The target is the DUF2147 domain-containing protein from Neolewinella.

Target sequence: MKRLFTLTLLLLPILAFGQWRSDISGSWTGLLLQNEGGFAEQFELYMNLEQIGLSVKGTAYVRLGELQAEMKVSGFQTPDGSWRISELEILRNNKAGLTVAWCLKEYDLRADYRDGELVLTGPWWGNSEYGPCVPGSITLRKRIKVASLFRGENPVDVEPHG

Starting binder sequence: QRKFPKNGMTEEEYEKEFKKERKAHKKEMEPLEKELKELEKKHKKGEASEEEVEKVKQKIKEAWQRNPSMQI

Here is the predicted structure of the unmutated complex.
């Protein structure tokens, strides 16, 4: 009983550390989905995040072919454990010759483990300078940093930078 | 409101319809953006009122709101 309790006590901090100390720092790859009525059903989404305590900062890259934008982001962890992340400004973009307006987005993302991978999922919404955008959802998986992601020489085809 | 591919519509047909939407939006926006730029220059010189500039800005905003699929 006491030795089993001692072993359980050692395991509890490890499990709590893993969940409580799940650091969202790093490179993230996935999809930005847009609900019906939007420009496209899905976009490639990449993020580079640095977490310091309950705060996070970094960059987000959204891409659909030649349509590309890099945004500066910052955010914080809310009391319920989710990450509220805001796109603050467009750092660079390519509208591919289209008459489009970029949305500055808000994300409300939850970090979970799925099949041994850390995943960020949740809704996004936002506005362009002209009004509300068609909202949607985000799914990102944390990727292992690899040099092969820089092949192709296209900034959007490689790992996003902060 | 733009719709994703419907029953019986190929991906190619969908892209053609979407291209028409983009072209129509561009055709609507180009003269409004030119007018705004000219009014803003005049306003800076004291030759146009702030109300005139805001009226064109409102027309532009309304045009974008009619085409929400062009916001990405």

Every structure and every effect on binding described here was computed, by scoring interfaces with a structure prediction model, and none was measured.

### Candidate 1: p.Phe4Leu, p.Arg22Met, p.Trp64Leu

Problem: The working design is the starting binder. I only have budget for variants that improve binding. Does the triple mutant p.Phe4Leu, p.Arg22Met, p.Trp64Leu qualify?

Solution: It doesn't; predicted binding goes down sharply. In the working design, Phe4, in the binder's first loop, lies against the target's Asn35, Glu36, Ala40 and Glu41. Arg22, on helix 1, touches Leu98, and Trp64, on helix 2, covers Thr99, Val100, Ala101 and Tyr130. The model cannot place the three new side chains reliably. Two aromatic rings and a positive charge disappear together, which probably hurts, but the blame cannot be divided. The working design stays as it is.

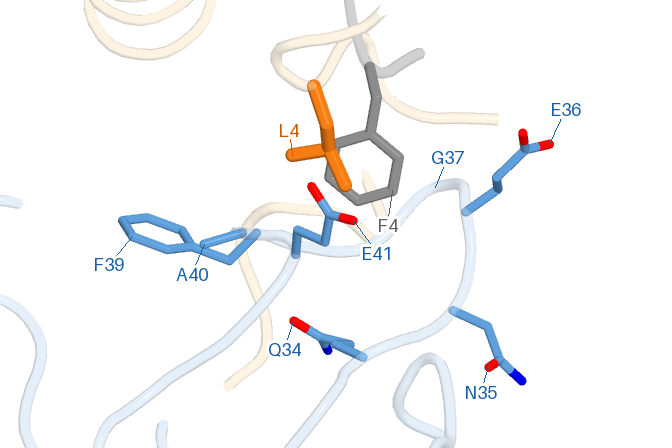
Close-up of p.Phe4Leu near target residues Asn35, Glu36, Ala40 and Glu41, with the old side chain gray, the new one orange and the target blue. Here and below, any dashes link polar atoms that lie close in one sampled model; the discussion ignores those that don't recur across predictions.

### Candidate 2: p.Ile72Tyr

Problem: How would you describe the impact of p.Ile72Tyr on binding?

Solution: Strongly negative, most likely, according to the prediction. Ile72 is the binder's last residue. Its side chain sits among the target's Phe39, Phe43, Leu67, Val100 and Trp102, while its backbone hydrogen-bonds with the backbones of Ala101 and Cys103. With tyrosine, the model offers no trustworthy placement. A plausible reason is that a larger side chain with a polar hydroxyl suits this greasy site poorly. Ile72 is kept.

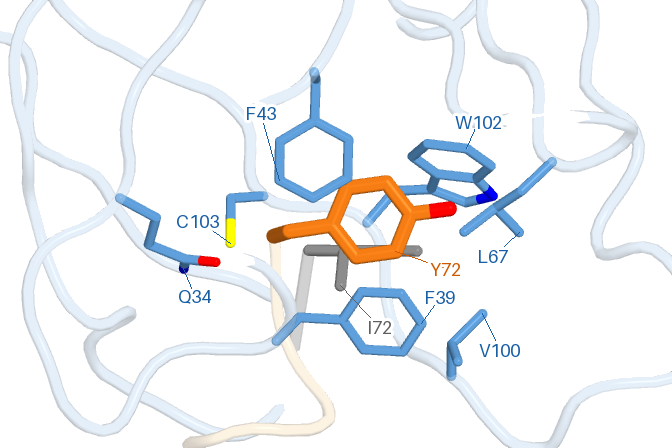
Close-up of p.Ile72Tyr with target residues Phe39, Phe43, Leu67, Val100 and Trp102.

### Candidate 3: p.Met70Ile

Problem: Would p.Met70Ile leave the binder binding the target any differently from the working design?

Solution: Yes, far more weakly, by prediction. Met70 lies in the binder's closing loop, and its one listed contact is a backbone-to-backbone hydrogen bond with the target's Ala101. After the mutation the residue's position is no longer predicted with confidence. Isoleucine is also hydrophobic and has the same backbone, so the contacts do not explain so large a loss. Met70 stays.

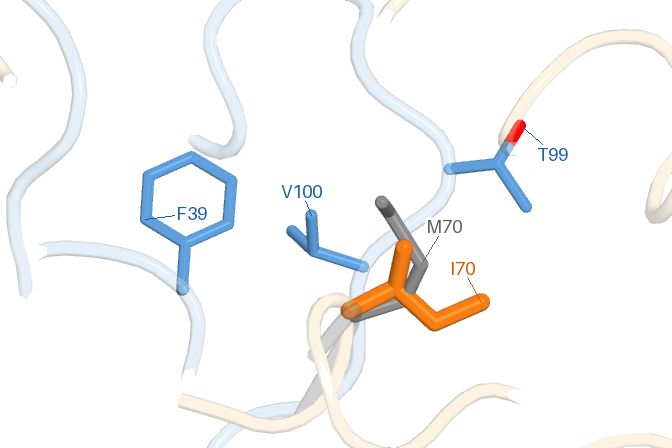
Close-up of p.Met70Ile with target residues Phe39, Thr99 and Val100.

### Candidate 4: p.Lys26Met

Problem: After the mutation p.Lys26Met, is the binding to the target going down?

Solution: Yes, it is predicted to go down. Lys26, on helix 1, only grazes the target's Gly97 and Thr99, and the methionine has no dependable modelled position. The mutation trades a positive charge for a greasy side chain where there is little to bury it, which may be the cause. The working design is unchanged.

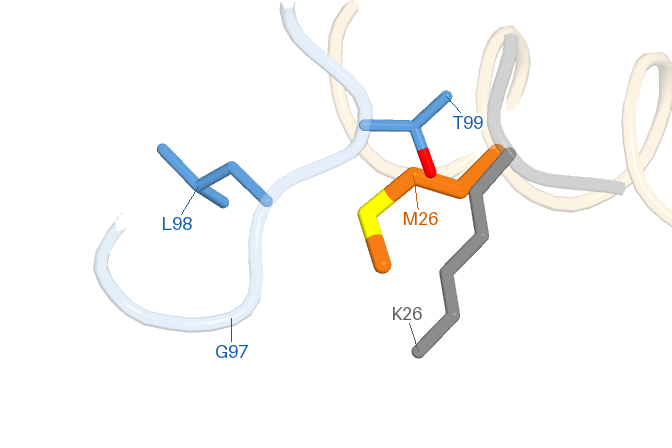
Close-up of p.Lys26Met with target residues Gly97, Leu98 and Thr99.

### Candidate 5: p.Trp64Tyr

Problem: I'd be much obliged if you could tell me whether p.Trp64Tyr improves the affinity of this binder for the target.

Solution: Yes, predicted affinity improves. Trp64 covers Thr99, Val100, Ala101 and Tyr130 of the target. Tyr64 gives up Thr99 but keeps the other three, and its side chain hydrogen-bonds to the backbone of Val100. Elsewhere, the binder's Met70 now touches Phe39, while Gln65 loses its bond to the backbone of Tyr130. Tyrosine probably works because it keeps an aromatic ring and adds a hydroxyl. The working design now carries Tyr64.

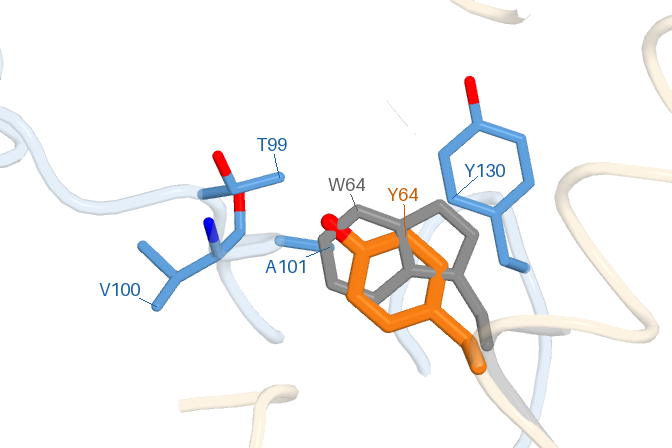
Close-up of p.Trp64Tyr with target residues Thr99, Val100, Ala101 and Tyr130.

### Candidate 6: p.Ile72Ala

Problem: I only have budget for variants that improve binding. Does p.Ile72Ala qualify?

Solution: It doesn't; predicted binding goes down by a wide margin. Alanine still touches the target's Phe39, Phe43 and Trp102 and keeps the backbone bonds to Ala101 and Cys103, but it no longer reaches Leu67 or Val100. Tyr64 also loses its bond to Val100. New contacts from the binder's Gln71, to Gln34 and Cys133, do not make up for this. Alanine is probably too small to fill the site. Ile72 stays.

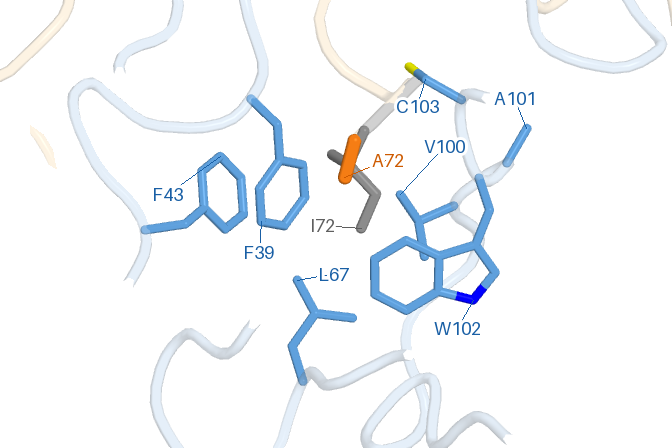
Close-up of p.Ile72Ala with target residues Phe39, Phe43, Leu67, Val100 and Trp102.

### Candidate 7: p.Tyr64Ala

Problem: How would you describe the impact of p.Tyr64Ala on binding?

Solution: Strongly negative, most likely, as modelled. Tyr64 lies over the target's Val100, Ala101 and Tyr130 and hydrogen-bonds to the backbone of Val100. For the alanine, no contact can be read with confidence. Removing both the ring and the hydroxyl leaves a side chain that can do little here, a likely reason for the loss. Tyr64 is retained.

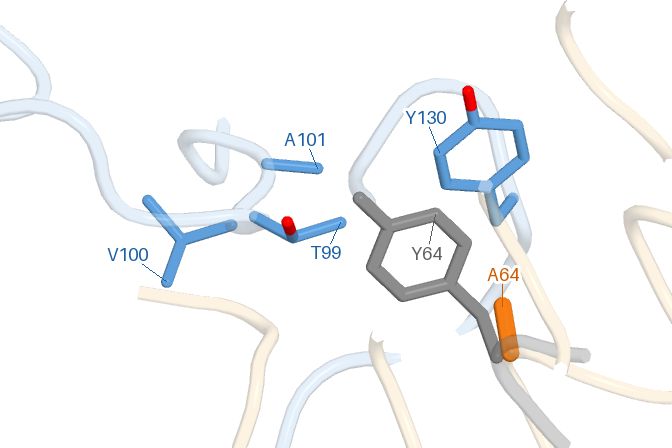
Close-up of p.Tyr64Ala with target residues Thr99, Val100, Ala101 and Tyr130.

### Candidate 8: p.Ile72Tyr, now beside Tyr64

Problem: Would p.Ile72Tyr leave the binder binding the target any differently from the working design, now that residue 64 is tyrosine?

Solution: Yes, far more weakly, by prediction. The same mutation meets the same result as it did beside Trp64. Ile72 touches Phe39, Phe43, Leu67, Val100 and Trp102 of the target; the tyrosine again cannot be positioned with confidence. Its size and polar hydroxyl remain the likeliest problem. The working design keeps Ile72.

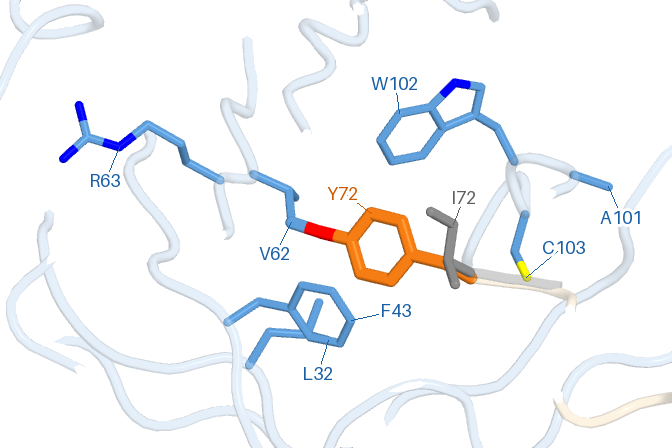
Close-up of p.Ile72Tyr in the Tyr64 background, with target residues Phe43, Ala101, Trp102 and Cys103.

### Candidate 9: p.Ile60Tyr, p.Tyr64Phe, p.Ile72Met

Problem: After the mutations p.Ile60Tyr, p.Tyr64Phe and p.Ile72Met, is the binding to the target going down?

Solution: Yes, it is predicted to go down. Residue 60, on helix 2, touches the target's Tyr130 before and after. Phe64 regains Thr99 but loses the bond to Val100's backbone, as phenylalanine has no hydroxyl. Met72 keeps every contact Ile72 had. Gln65 regains its bond to Tyr130's backbone, while Gln71 no longer touches Ser128. The missing hydroxyl may contribute, but the three mutations are not separated. None is carried forward.

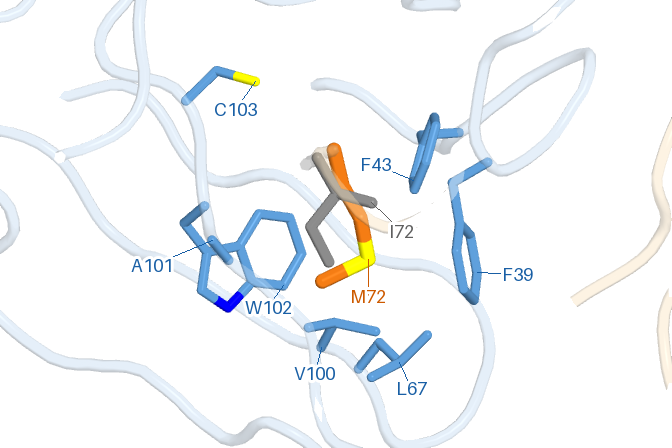
Close-up of p.Ile72Met with target residues Phe39, Phe43, Leu67, Val100 and Trp102.

### Candidate 10: p.Lys3Gly, p.Lys23Glu, p.Gln71Met

Problem: I'd be much obliged if you could tell me whether p.Lys3Gly, p.Lys23Glu and p.Gln71Met together improve the affinity of this binder for the target.

Solution: Yes, predicted affinity improves. Lys3, in the first loop, touches the target's Gly38; Gly3 merely skims Glu36. Residue 23, on helix 1, has no steady contact either way. Gln71, in the closing loop, bonds to Ser128 and to the backbone of Pro132; Met71 instead rests on Ser128, Tyr130 and Gly131. Gln65 regains its bond to Tyr130's backbone, while Ser69 loses a backbone bond with Phe39. Greasy contact at 71 may help, but no single mutation can be credited. All three join Tyr64 in the working design.

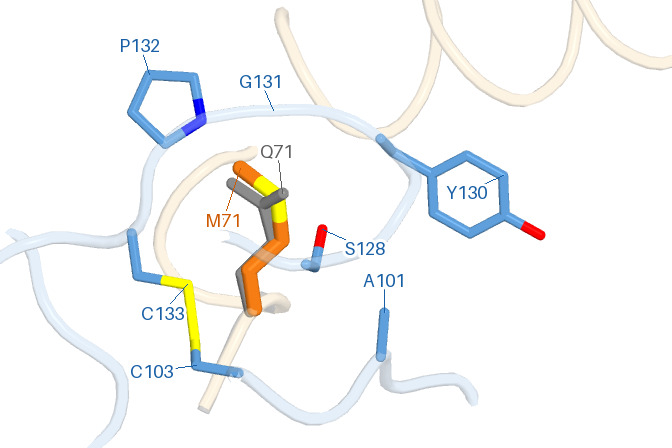
Close-up of p.Gln71Met with target residues Ser128, Tyr130, Gly131 and Pro132.

### Candidate 11: p.Met29Ile

Problem: I only have budget for variants that improve binding. Does p.Met29Ile qualify?

Solution: It qualifies; predicted binding goes up. Residue 29, on helix 1, touches the target's Thr99 both as methionine and as isoleucine, and the only other listed change is that Met71 loses Gly131. The contacts therefore do not account for the gain. One possibility is that isoleucine, being less flexible, pays less to be held in place. Ile29 joins the working design.

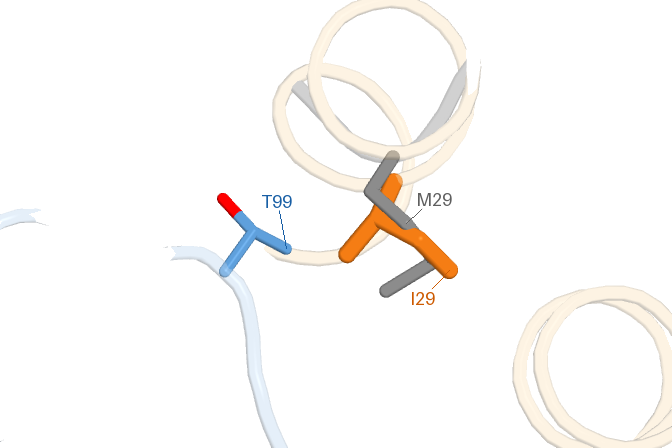
Close-up of p.Met29Ile with target residue Thr99.

### Candidate 12: p.Glu11Gln, p.Lys55Ala, p.Ser69Asp

Problem: How would you describe the impact of p.Glu11Gln, p.Lys55Ala and p.Ser69Asp, taken together, on binding?

Solution: Negative, most likely, by prediction. Residues 11 and 55, on helices 1 and 2, have no steady target contact before or after. Ser69, in the closing loop, touches Gly38 and, in the current model, again shares a backbone bond with Phe39; Asp69 keeps only Gly38. Ile72 also loses Phe43, despite a new bond from His25 to Thr99's backbone. The added negative charge at 69 is a possible cause, though this candidate alone cannot show it. The working design stands.

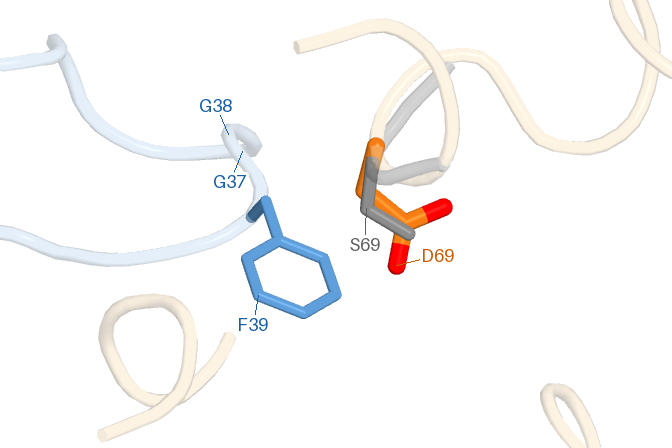
Close-up of p.Ser69Asp, from the triple mutant, with target residues Gly37, Gly38 and Phe39.

### Candidate 13: p.Ser69Asp

Problem: Would p.Ser69Asp alone leave the binder binding the target any differently from the working design?

Solution: Yes, more weakly, by prediction. Asp69 still touches the target's Gly38 but lacks the backbone bond with Phe39. His25 gains a bond to the backbone of Thr99, Met70 reaches Phe39 and Met71 reaches Gly131, yet the loss remains. Here the mutation stands alone, so aspartate by itself is predicted to be unfavorable, perhaps through its charge. Ser69 is kept.

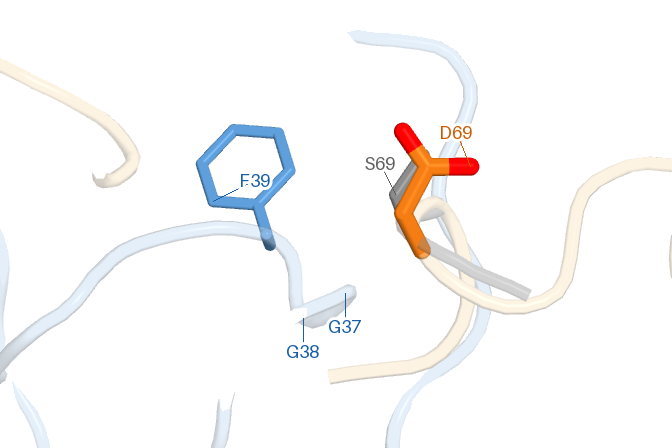
Close-up of p.Ser69Asp as a single mutation, with target residues Gly37, Gly38 and Phe39.

### Candidate 14: p.Glu21Lys

Problem: After the mutation p.Glu21Lys, is the binding to the target going down?

Solution: No, it is predicted to stay about level. Residue 21 is on helix 1 and has no steady contact with the target as glutamate or as lysine. Phe4 picks up Gln34 and Met71 picks up Gly131, with no clear benefit. Even a reversed charge seems to matter little this far from the target. The working design keeps Glu21.

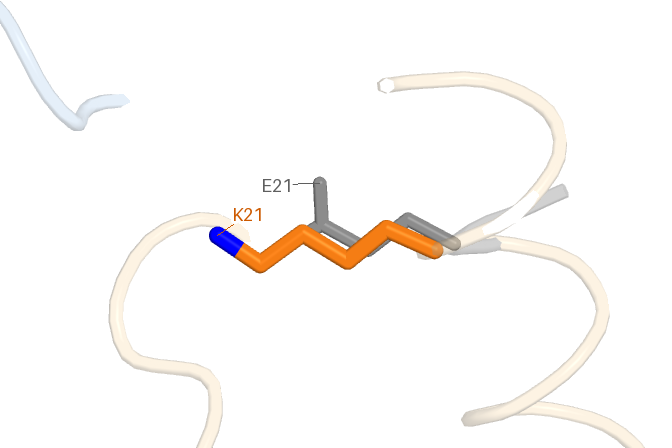
Close-up of p.Glu21Lys, with no target residue close enough to be drawn.

### Candidate 15: p.Glu11Gln, p.Arg22Met, p.Ser69Asp

Problem: I'd be much obliged if you could tell me whether p.Glu11Gln, p.Arg22Met and p.Ser69Asp together improve the affinity of this binder for the target.

Solution: No, predicted affinity is about steady. Residue 11 has no steady contact. Arg22 brushes the target's Phe39 and Leu98, and Met22 brushes only Phe39. Asp69 again keeps Gly38 and loses the backbone bond with Phe39, while Met71 gains Gly131. Since p.Ser69Asp alone is predicted to weaken binding, its partners may offset it, but the contacts do not show how. None of the three is adopted.

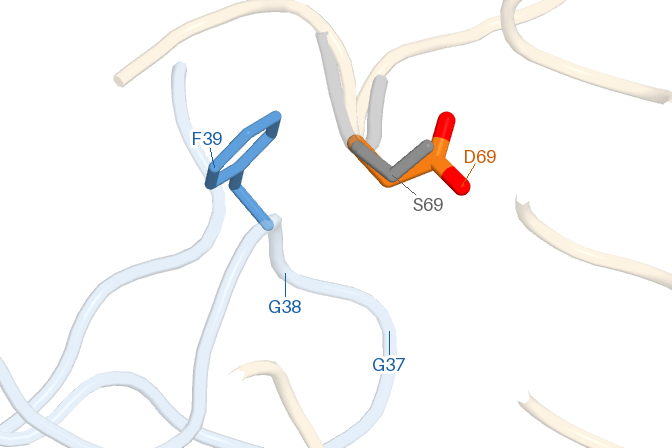
Close-up of p.Ser69Asp, alongside p.Glu11Gln and p.Arg22Met, with target residues Gly37, Gly38 and Phe39.

### Candidate 16: p.Lys27Ala

Problem: I only have budget for variants that improve binding. Does p.Lys27Ala qualify?

Solution: It doesn't; predicted binding is roughly flat. Residue 27, on helix 1, has no steady target contact as lysine or alanine, which probably explains the small effect. Tyr64 does lose its bond to the backbone of Val100 in this model, so that bond may matter less than the ring's packing. Lys27 stays.

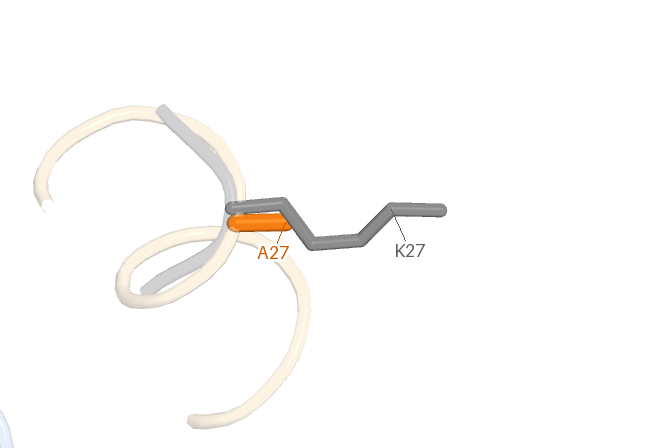
Close-up of p.Lys27Ala, with no target residue close enough to be drawn.

### Candidate 17: p.Lys55Ala

Problem: How would you describe the impact of p.Lys55Ala on binding?

Solution: Negligible, most likely, by prediction. Residue 55, on helix 2, has no steady contact with the target before or after, and no other contact changes. Removing a charge that meets nothing on the target would be expected to cost little. The working design keeps Lys55.

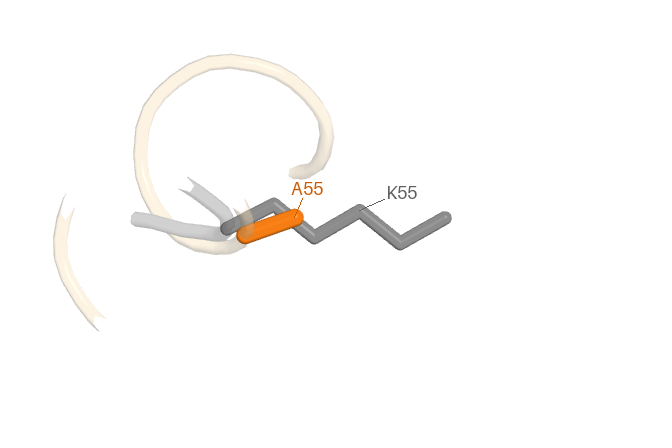
Close-up of p.Lys55Ala, with no target residue close enough to be drawn.

### Candidate 18: p.Phe18Val, p.Arg22Lys, p.Pro68Ala

Problem: Would p.Phe18Val, p.Arg22Lys and p.Pro68Ala leave the binder binding the target any differently from the working design?

Solution: Yes, more weakly, by prediction. Phe18, on helix 1, lies against the target's Phe39, and Val18 loses that contact. Lys22 now touches Phe39, where Arg22 only brushed it. Pro68, just after helix 2, skims Gly37 and Val134, and Ala68 touches neither steadily. Losing an aromatic ring beside Phe39 is a plausible cause, but the mutations are not tested apart. All three are dropped.

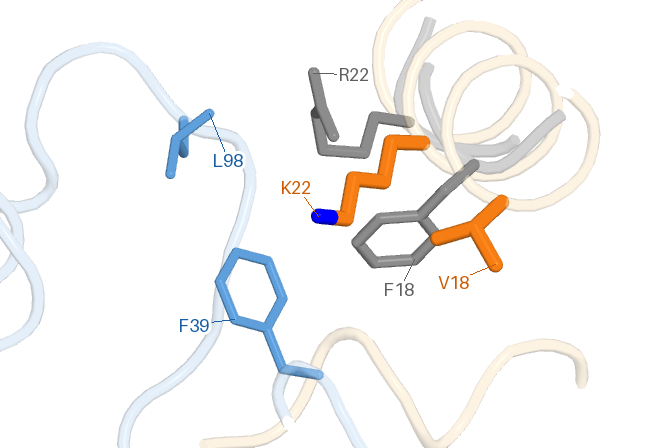
Close-up of p.Phe18Val and p.Arg22Lys with target residues Phe39 and Leu98.

### Candidate 19: p.His25Asn

Problem: After the mutation p.His25Asn, is the binding to the target going down?

Solution: Yes, it is predicted to go down a long way. His25, on helix 1, rests on the target's Thr99. Asn25 has no steady contact, and Met71 loses Tyr130 as well. Asparagine is smaller and has no aromatic ring, so it probably cannot replace histidine here. His25 stays.

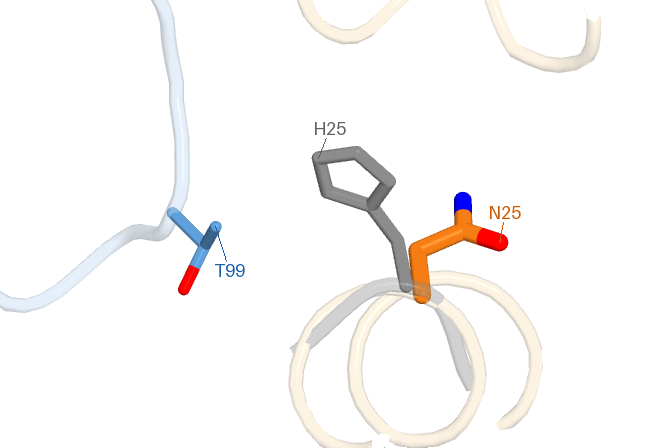
Close-up of p.His25Asn with target residue Thr99.

### What this target wants from a binder

The overall best design is the starting binder with p.Lys3Gly, p.Lys23Glu, p.Met29Ile, p.Trp64Tyr and p.Gln71Met. It is predicted to bind far more strongly than the start.

Final binder sequence: QRGFPKNGMTEEEYEKEFKKEREAHKKEIEPLEKELKELEKKHKKGEASEEEVEKVKQKIKEAYQRNPSMMI

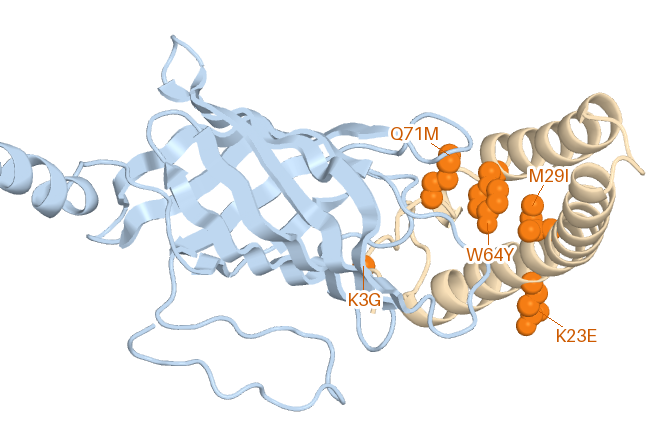
The whole final complex, with the target pale blue, the binder pale orange and the side chains that differ from the start shown as orange spheres.

The predictions favor a closing loop that pairs with the target's backbone and ends in a mid-sized greasy side chain. At 72, isoleucine fits among Phe39, Phe43, Leu67, Val100 and Trp102; alanine and tyrosine are both predicted to be far worse, and methionine was seen only in a weaker triple. Position 70 favors methionine over isoleucine, for reasons the contacts do not reveal. Position 69 favors serine; aspartate alone weakens predicted binding, though one combination hid the effect. Methionine at 71 looks acceptable, but its own share of the gain is unknown.

On the helices, position 64 favors an aromatic side chain over Val100, Ala101 and Tyr130, with tyrosine ahead of tryptophan and alanine far behind. Against Thr99, histidine at 25 and isoleucine at 29 are favored, and lysine at 26 is preferred to methionine. Phe4 and Phe18 also look worth keeping, although they were changed only alongside other residues.

The predictions advise against shrinking these contact residues or putting a bulky polar one at 72. Positions 21, 27 and 55, which do not touch the target, tolerate the changes tried and offer little to gain.